# Side-chain substitutions in a minibinder against a cyanobacterial transposase family protein

The surface covered by the binder consisted of a helix near the target's N-terminus, together with neighbouring strands and loops. The target was a transposase family protein from unclassified Cyanobacteriota, possibly a single domain of it. A 70-residue minibinder lay against this surface with its first and third helices.

Target sequence: MASNAQLSLMNEILDLEGLSITHYQISNEIGIVLFIEKIDPTATCIYCGSTTRKLHQNNELTIRDLPWAEKAVYLKINRRQMRCNQCGNKFTEELSYVRKKRTYTERFKTKIIEEVLNSNMKNVAKRNGVSEQEIETMLKDLGQ

Starting binder: QHKRMSSKERLEYRRRRLQRMLADLEEVVDEVENEDHKITAAKMYKVTYKEQSKDFVIELFVKVLEIENN

Predicted complex (target, then binder):
């Protein structure tokens, strides 16, 4: 069970706004898994701009983030689908640190891209435990 | 705007944040329950006493977590 000091230190290291770590797992096979709770229960409707707290669906995501002391770090985060009280539309909340349909944070993508510039895709993929296909997707994001 | 902190204010913010991280790390080391692991964690903390950077805090913290979850 994680202590208050452990959780406080983890949150300082993670440094993502509006999130709090509730617990963790660590193993030699996987690395570090951080279980994340979003602090703010409200979201702004992308269609009409009003604020809602009405949850339609919770979707758990596993997202690769920057390593801690060379151990892989994964975030288990809930991405909420909300329902607007004003217009009735459903929308998926936006997360600033991860692009839609991606399983890695934008800062992890930046790290990978920088490593490719100083090496090659095969070495970077092996070193980071990602596929060359994922790296191609990251590079394609830059072209947009 | 809240993004207009001076260079001195940004440096002081970083220093206070690091001090909090170091205090939390010391408490984490003190909380290790296994006596052999507690001695190991204490040694690791003392080795980094002179090198108080974010990177060293993270490195030691991960090692302490590994000790606790061996």
């Amino acid at each position: 069970m994680a202590s208050n000091a452990q959780l406080s230190l983890m949150n300082e290291i993670l440094d993502l706004e509006g999130l709090s770590i509730t617990h963790y797992q660590i193993s030699n096979e996987i690395g570090i898994v951080l279980f994340i709770e979003k602090i703010d229960p409200t979201a702004t409707c992308i269609y009409c701009g009003s604020t809602t707290r009405k949850l339609h669906q919770n979707n758990e995501l596993t997202i690769r983030d920057l390593p801690w002391a060379e151990k892989a770090v994964y975030l288990k985060i809930n991405r909420r689908q909300m329902r607007c009280n004003q217009c009735g539309n459903k929308f998926t909340e936006e997360l600033s640190y991860v692009r839609k349909k991606r399983t890695y944070t934008e800062r992890f993508k930046t790290k990978i891209i920088e490593e490719v510039l100083n090496s090659n895709m095969k070495n970077v993929a092996k070193r980071n435990g990602v596929s060359e296909q994922e790296i191609e997707t990251m590079l394609k994001d830059l072209g947009q | 705007q809240h993004k207009r902190m001076s260079s001195k204010e940004r440096l002081e913010y970083r220093r206070r944040r690091l001090q909090r991280m170091l205090a939390d790390l010391e408490e984490v080391v003190d909380e290790v329950e296994n006596e052999d692991h507690k001695i190991t964690a204490a040694k690791m903390y003392k080795v980094t006493y002179k090198e108080q950077s974010k990177d060293f805090v993270i490195e030691l913290f991960v090692k302490v977590l590994e000790i606790e979850n061996n």

All structures and binding effects described here were computed, and only experiments could confirm them. Each step was made on, and compared with, the best design so far, called the reference. Substitutions always refer to the binder.

## 1. D24E/L25F

D24E/L25F came out far behind the starting design in the prediction. In the binder's first helix, D24 had hydrogen-bonded to target S8, and both residues had rested against target L9. The variant could not be placed reliably, possibly because the larger side chains crowded that leucine.

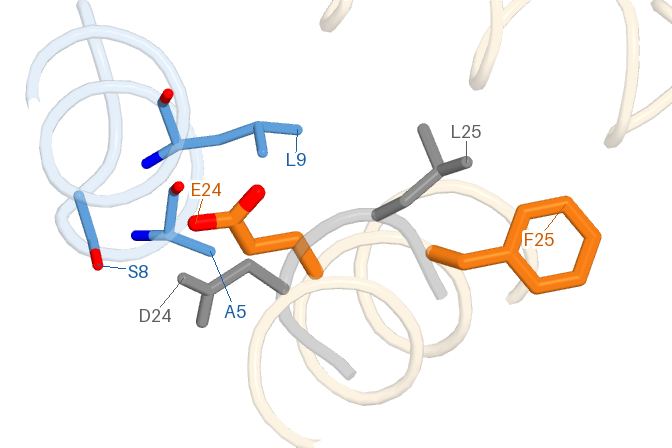
D24E/L25F overlaid on the earlier pose near target A5, S8 and L9, with old side chains gray, new ones orange and target residues blue. Here and below, any dashes link polar atoms that lie close in one sampled model; only those that persist from model to model count as bonds in the text.

## 2. E27A/N70Q

E27A/N70Q was predicted to improve binding and became the reference. Binder E27 had lain against target A5, which alanine only grazed, while position 70 made no lasting contact before or after. Binder M21 gained target I13, and binder E68 lost its hydrogen bond to target Q6. Removing a charge beside a nonpolar residue may have helped, but neither substitution was tested alone.

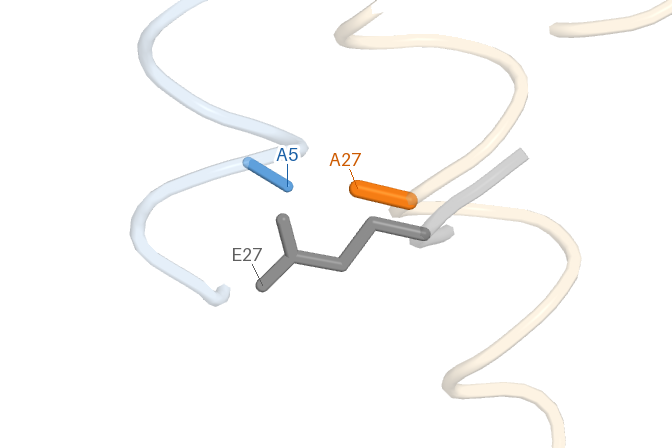
E27A beside target A5.

## 3. F61Q

F61Q was predicted to impair binding severely. From the binder's third helix, the phenylalanine had contacted target Q6, L9, M10, I13 and W68. With glutamine no dependable binding mode emerged, suggesting that a polar amide could not fill this largely hydrophobic site.

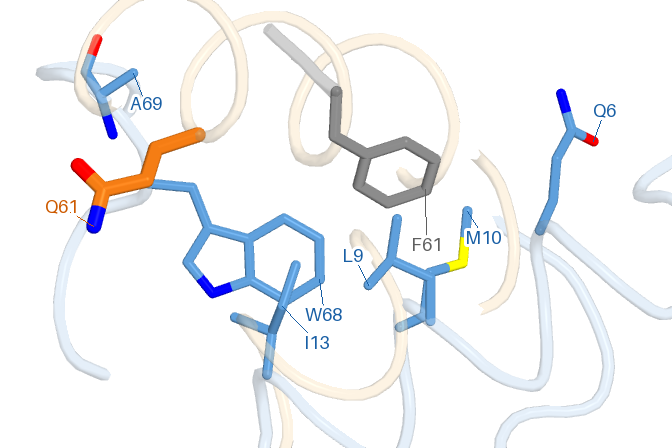
F61Q overlaid on the earlier pose among target Q6, L9, M10, I13, W68 and A69.

## 4. D24Y

D24Y came out ahead in the prediction and was carried forward. The tyrosine gave up the hydrogen bond to target S8 but lay across S8, L9 and E12. Binder R17 meanwhile exchanged its salt bridge with target E12 for a hydrogen bond to the I13 backbone. The ring probably covered the target helix better, and it removed a negative charge near E12.

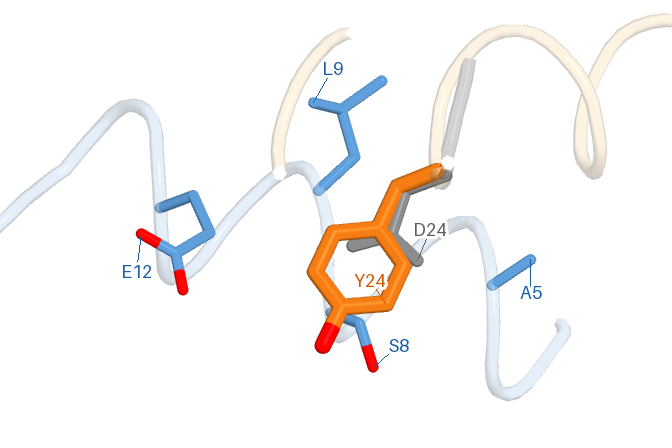
D24Y with target A5, S8, L9 and E12.

## 5. V62A

The prediction put V62A far behind. The valine, in the binder's third helix, had fitted against target W68, A69 and K71, which alanine scarcely reached. Binder E68 regained its hydrogen bond to target Q6, but this apparently could not replace the lost nonpolar contact.

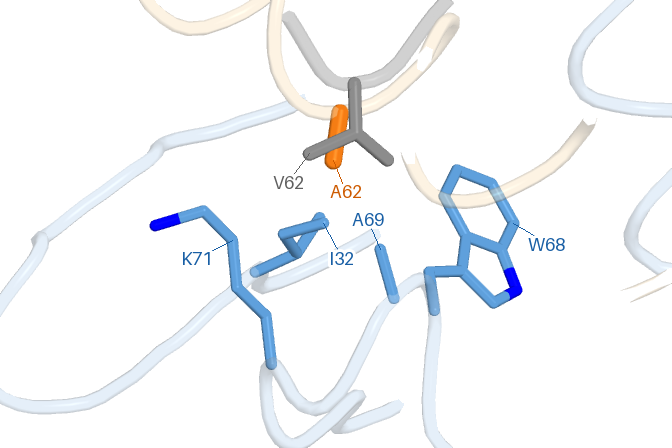
V62A with target I32, W68, A69 and K71.

## 6. Y13K/E31Y

Y13K/E31Y was predicted to impair binding sharply. At opposite ends of the first helix's contact face, binder Y13 had hydrogen-bonded to target D15, and binder E31 to target S3. The variant's placement was too uncertain to show which change mattered.

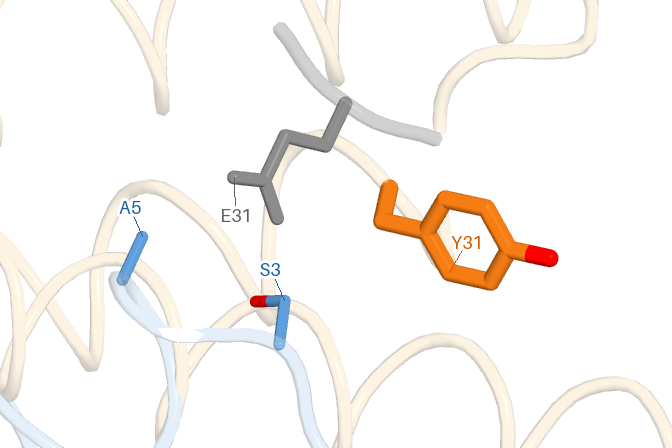
E31Y overlaid on the earlier pose near target S3 and A5.

## 7. V57W/E66I

With V57W/E66I, the design came out far behind in the prediction. Binder V57 had touched target L9, whereas tryptophan found no steady partner. Isoleucine at 66 traded a salt bridge with target K71 for contact with target I26, and binder Y13 and R17 lost hydrogen bonds. The tryptophan may have been too bulky, although its effect was not isolated.

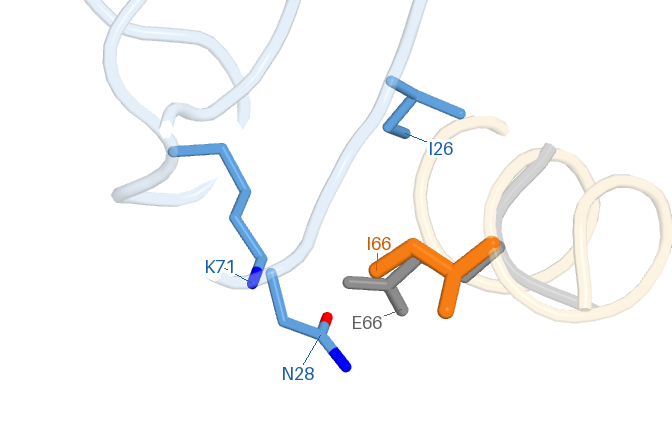
E66I with target I26, N28 and K71.

## 8. R17H

R17H left predicted binding about the same and was not retained. In the binder's first helix, arginine had formed a salt bridge with target D15 and hydrogen bonds to the backbone of E12 and I13. Histidine kept the E12 backbone bond, added one to its side chain and still touched D15, which may have compensated.

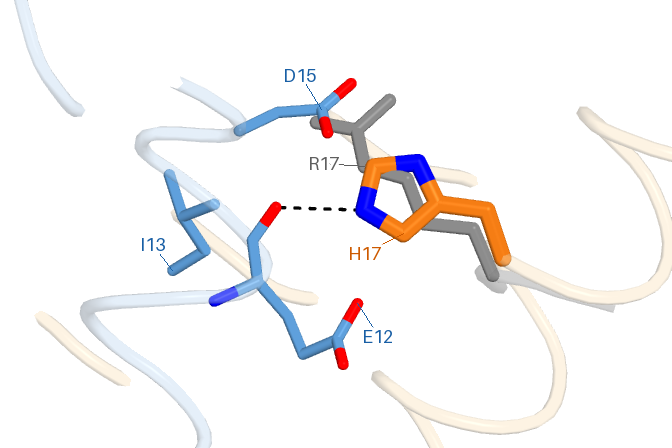
R17H with target E12, I13 and D15.

## 9. R17A/F61L

R17A/F61L fell far behind in the prediction. Alanine lost the arginine's contacts, and leucine reached target L9, M10 and W68 but no longer Q6 or I13. The binder shifted, breaking the salt bridge from its R20 to target E12. An underfilled hydrophobic site, the loss of polar contacts, or both could have been responsible.

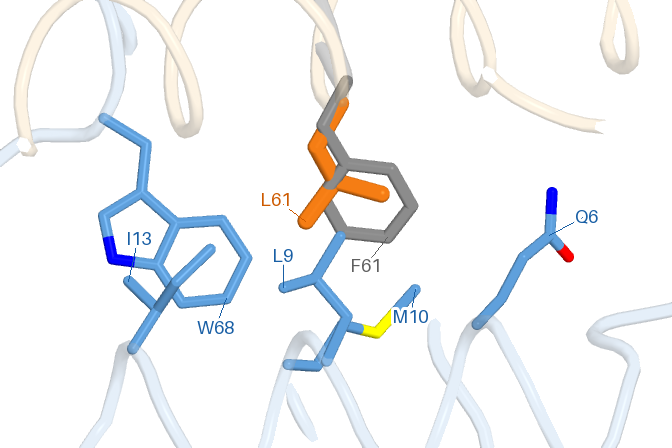
F61L with target Q6, L9, M10, I13 and W68.

## 10. R20Q/L25E

A large impairment of binding was predicted for R20Q/L25E. Binder R20 had paired with target E12, and binder L25 with target L9. No reliable complex was obtained, plausibly because the variant both removed a complementary charge and put a carboxylate against a hydrophobic residue.

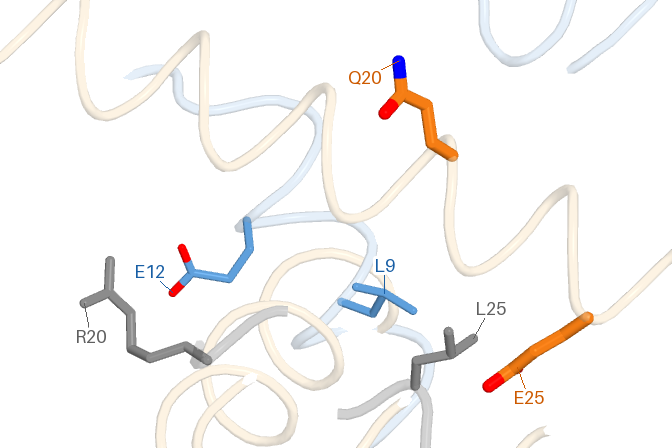
R20Q/L25E overlaid on the earlier pose near target L9 and E12.

## 11. R17S

R17S came out roughly level in the prediction, so the reference stood. Serine replaced the arginine's contacts with a hydrogen bond to target E12, while binder I58 gained target A69 and binder E68 bonded to target Q6. As with histidine, the salt bridge to D15 appeared dispensable.

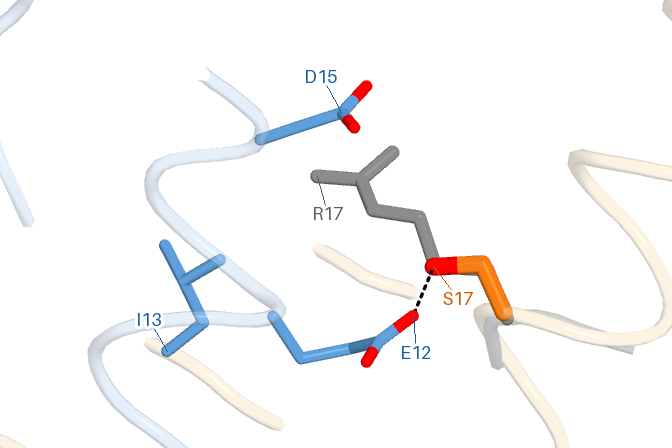
R17S with target E12, I13 and D15.

## 12. L65N

L65N was predicted to impair binding heavily. This third-helix leucine had nestled against target M10 and Y24, and the asparagine variant had no trustworthy placement. Burying a short polar amide between a methionine and an aromatic ring was probably unfavourable.

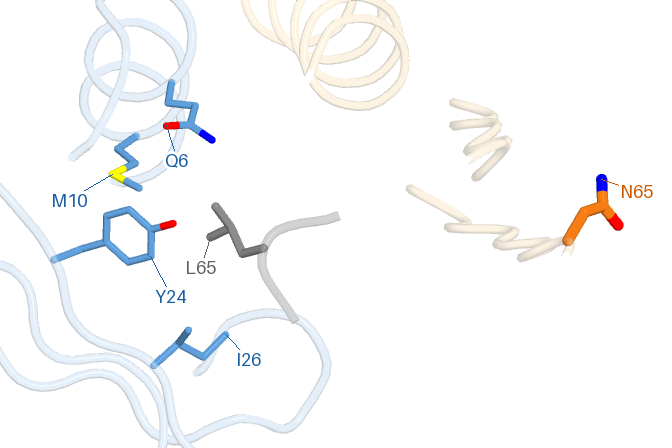
L65N overlaid on the earlier pose near target Q6, M10, Y24 and I26.

## 13. I58M

I58M made little difference to predicted binding and was set aside. Methionine preserved the isoleucine's contacts with target I13 and W68, suggesting that this third-helix position accepted more than one nonpolar shape.

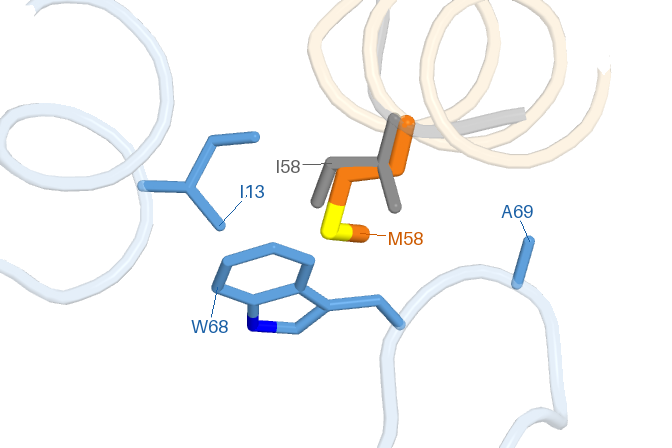
I58M with target I13, W68 and A69.

## 14. R17L/L65K

The prediction placed R17L/L65K far behind. Leucine could not reproduce the arginine's polar bonds around target E12 and D15, and lysine introduced a charge where binder L65 had met target M10 and Y24. No convincing complex formed. The result echoed L65N, though a contribution from position 17 could not be excluded.

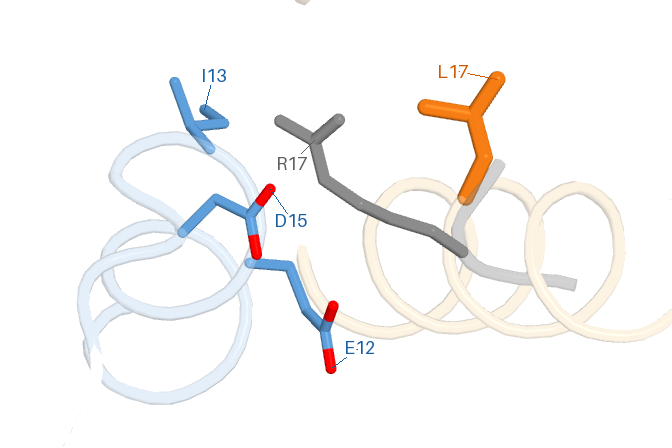
R17L overlaid on the earlier pose near target E12, I13 and D15.

## 15. F61M

F61M was predicted to impair binding greatly. Methionine still touched target Q6, L9, M10 and I13 but missed W68. The binder moved, and its Y13 and R17 lost hydrogen bonds while its E68 gained others. Together with the glutamine and leucine variants, this suggested that the site needed the size and flat shape of the ring as well as its hydrophobicity.

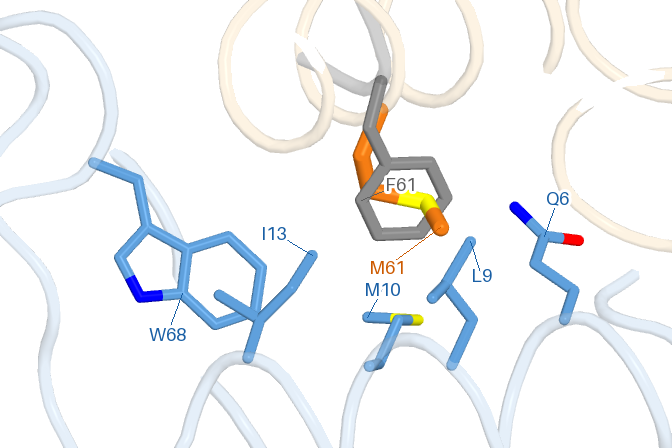
F61M with target Q6, L9, M10, I13 and W68.

## 16. R17N/R20H

R17N/R20H came out far behind in the prediction. Neither new residue engaged the target steadily, so the salt bridges to D15 and E12 both disappeared. Binder V57 also lost target L9, and binder F61 lost target W68. Since R17 alone had been replaceable, the loss of R20, or of both charges together, was the likelier cause.

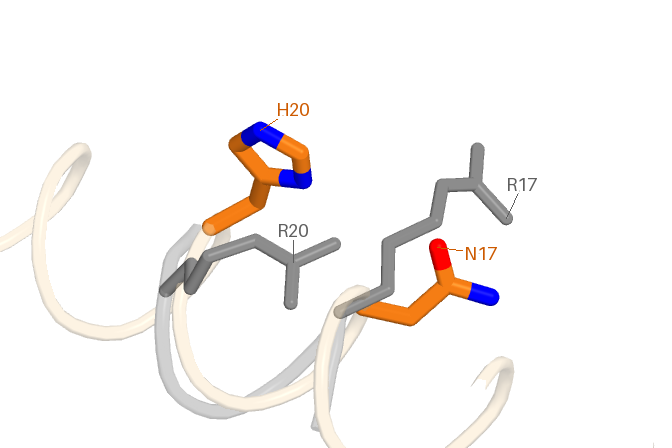
R17N/R20H, with the old binder overlaid on the new pose and no target residue close enough to draw.

## 17. R17K/E66L

R17K/E66L was predicted to improve binding and became the reference. Lysine formed salt bridges with both target E12 and D15 and kept the E12 backbone bond. Leucine left target K71 for I26 and S27, and binder L65 also reached I26, although binder Y13 lost its bond to target D15. Better charge pairing and wider coverage of the strand could each have contributed. The result also cast more suspicion on V57W in step 7, where the K71 salt bridge had likewise been lost.

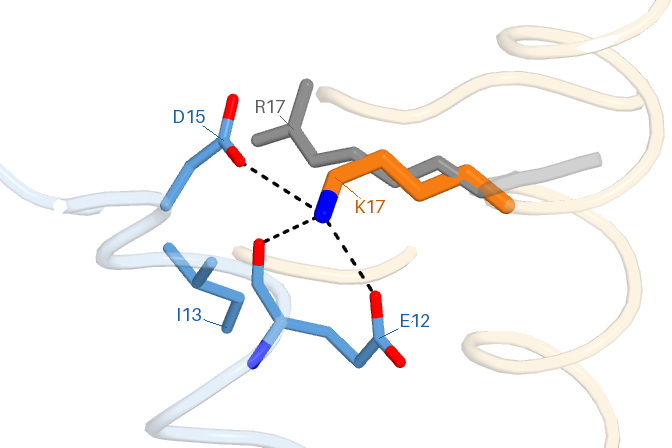
R17K with target E12, I13 and D15.

## 18. L25V/V57A

For L25V/V57A, the prediction was a large impairment of binding. The original residues had met target L9 from the binder's first and third helices. Shortening both left no reliable binding mode, perhaps by opening a cavity around L9 or loosening the binder's own core.

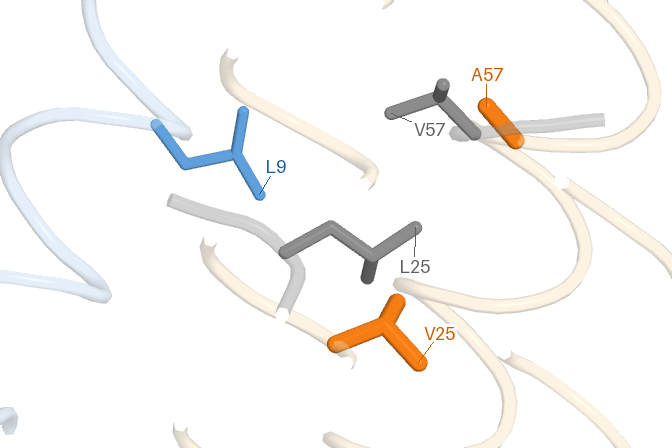
L25V/V57A overlaid on the earlier pose near target L9.

## 19. H37D

Predicted binding was essentially unchanged by H37D, which was not adopted. Neither histidine nor aspartate at this position in the binder's second helix made lasting contact with the target.

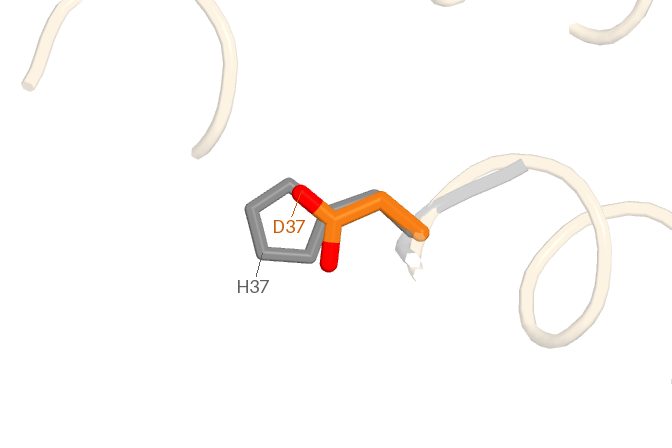
H37D, with no target residue close enough to draw.

## The best design and what the target favoured

The best design was that of step 17, carrying R17K/D24Y/E27A/E66L/N70Q. It came out far ahead of the start in the prediction, with a confidently modelled interface.

Final binder: QHKRMSSKERLEYRRRKLQRMLAYLEAVVDEVENEDHKITAAKMYKVTYKEQSKDFVIELFVKVLLIENQ

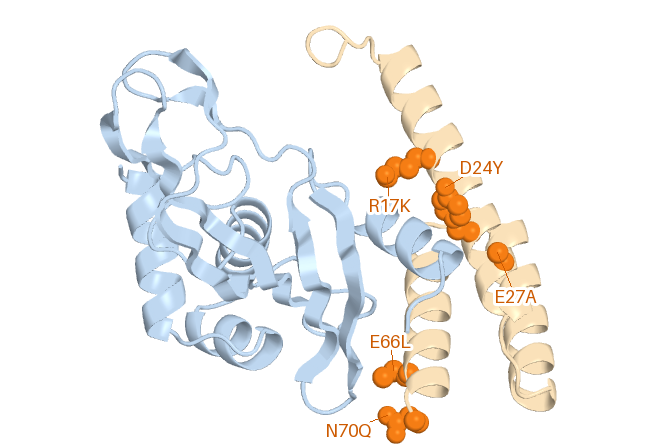
The final complex, with the target pale blue, the binder pale orange and side chains that differ from the start as orange spheres.

The predictions favoured a hydrophobic centre over target L9, M10, I13 and W68. In the binder, this meant phenylalanine at 61, leucine at 65, valine rather than alanine at 62, and isoleucine or methionine at 58. Binder L25 and V57 flanked target L9 and seemed best left alone, though they were changed only in pairs of substitutions. Tyrosine at binder position 24 extended coverage of the target helix, and leucine at 66 reached target I26.

Beside target E12 and D15, the predictions favoured keeping binder R20 and a polar or positive residue at 17, where arginine, histidine and serine performed similarly and lysine appeared in the best design. The changes to avoid were polar or charged side chains in the hydrophobic centre, smaller ones at 61 or 62, and removal of both positive charges facing the acidic patch.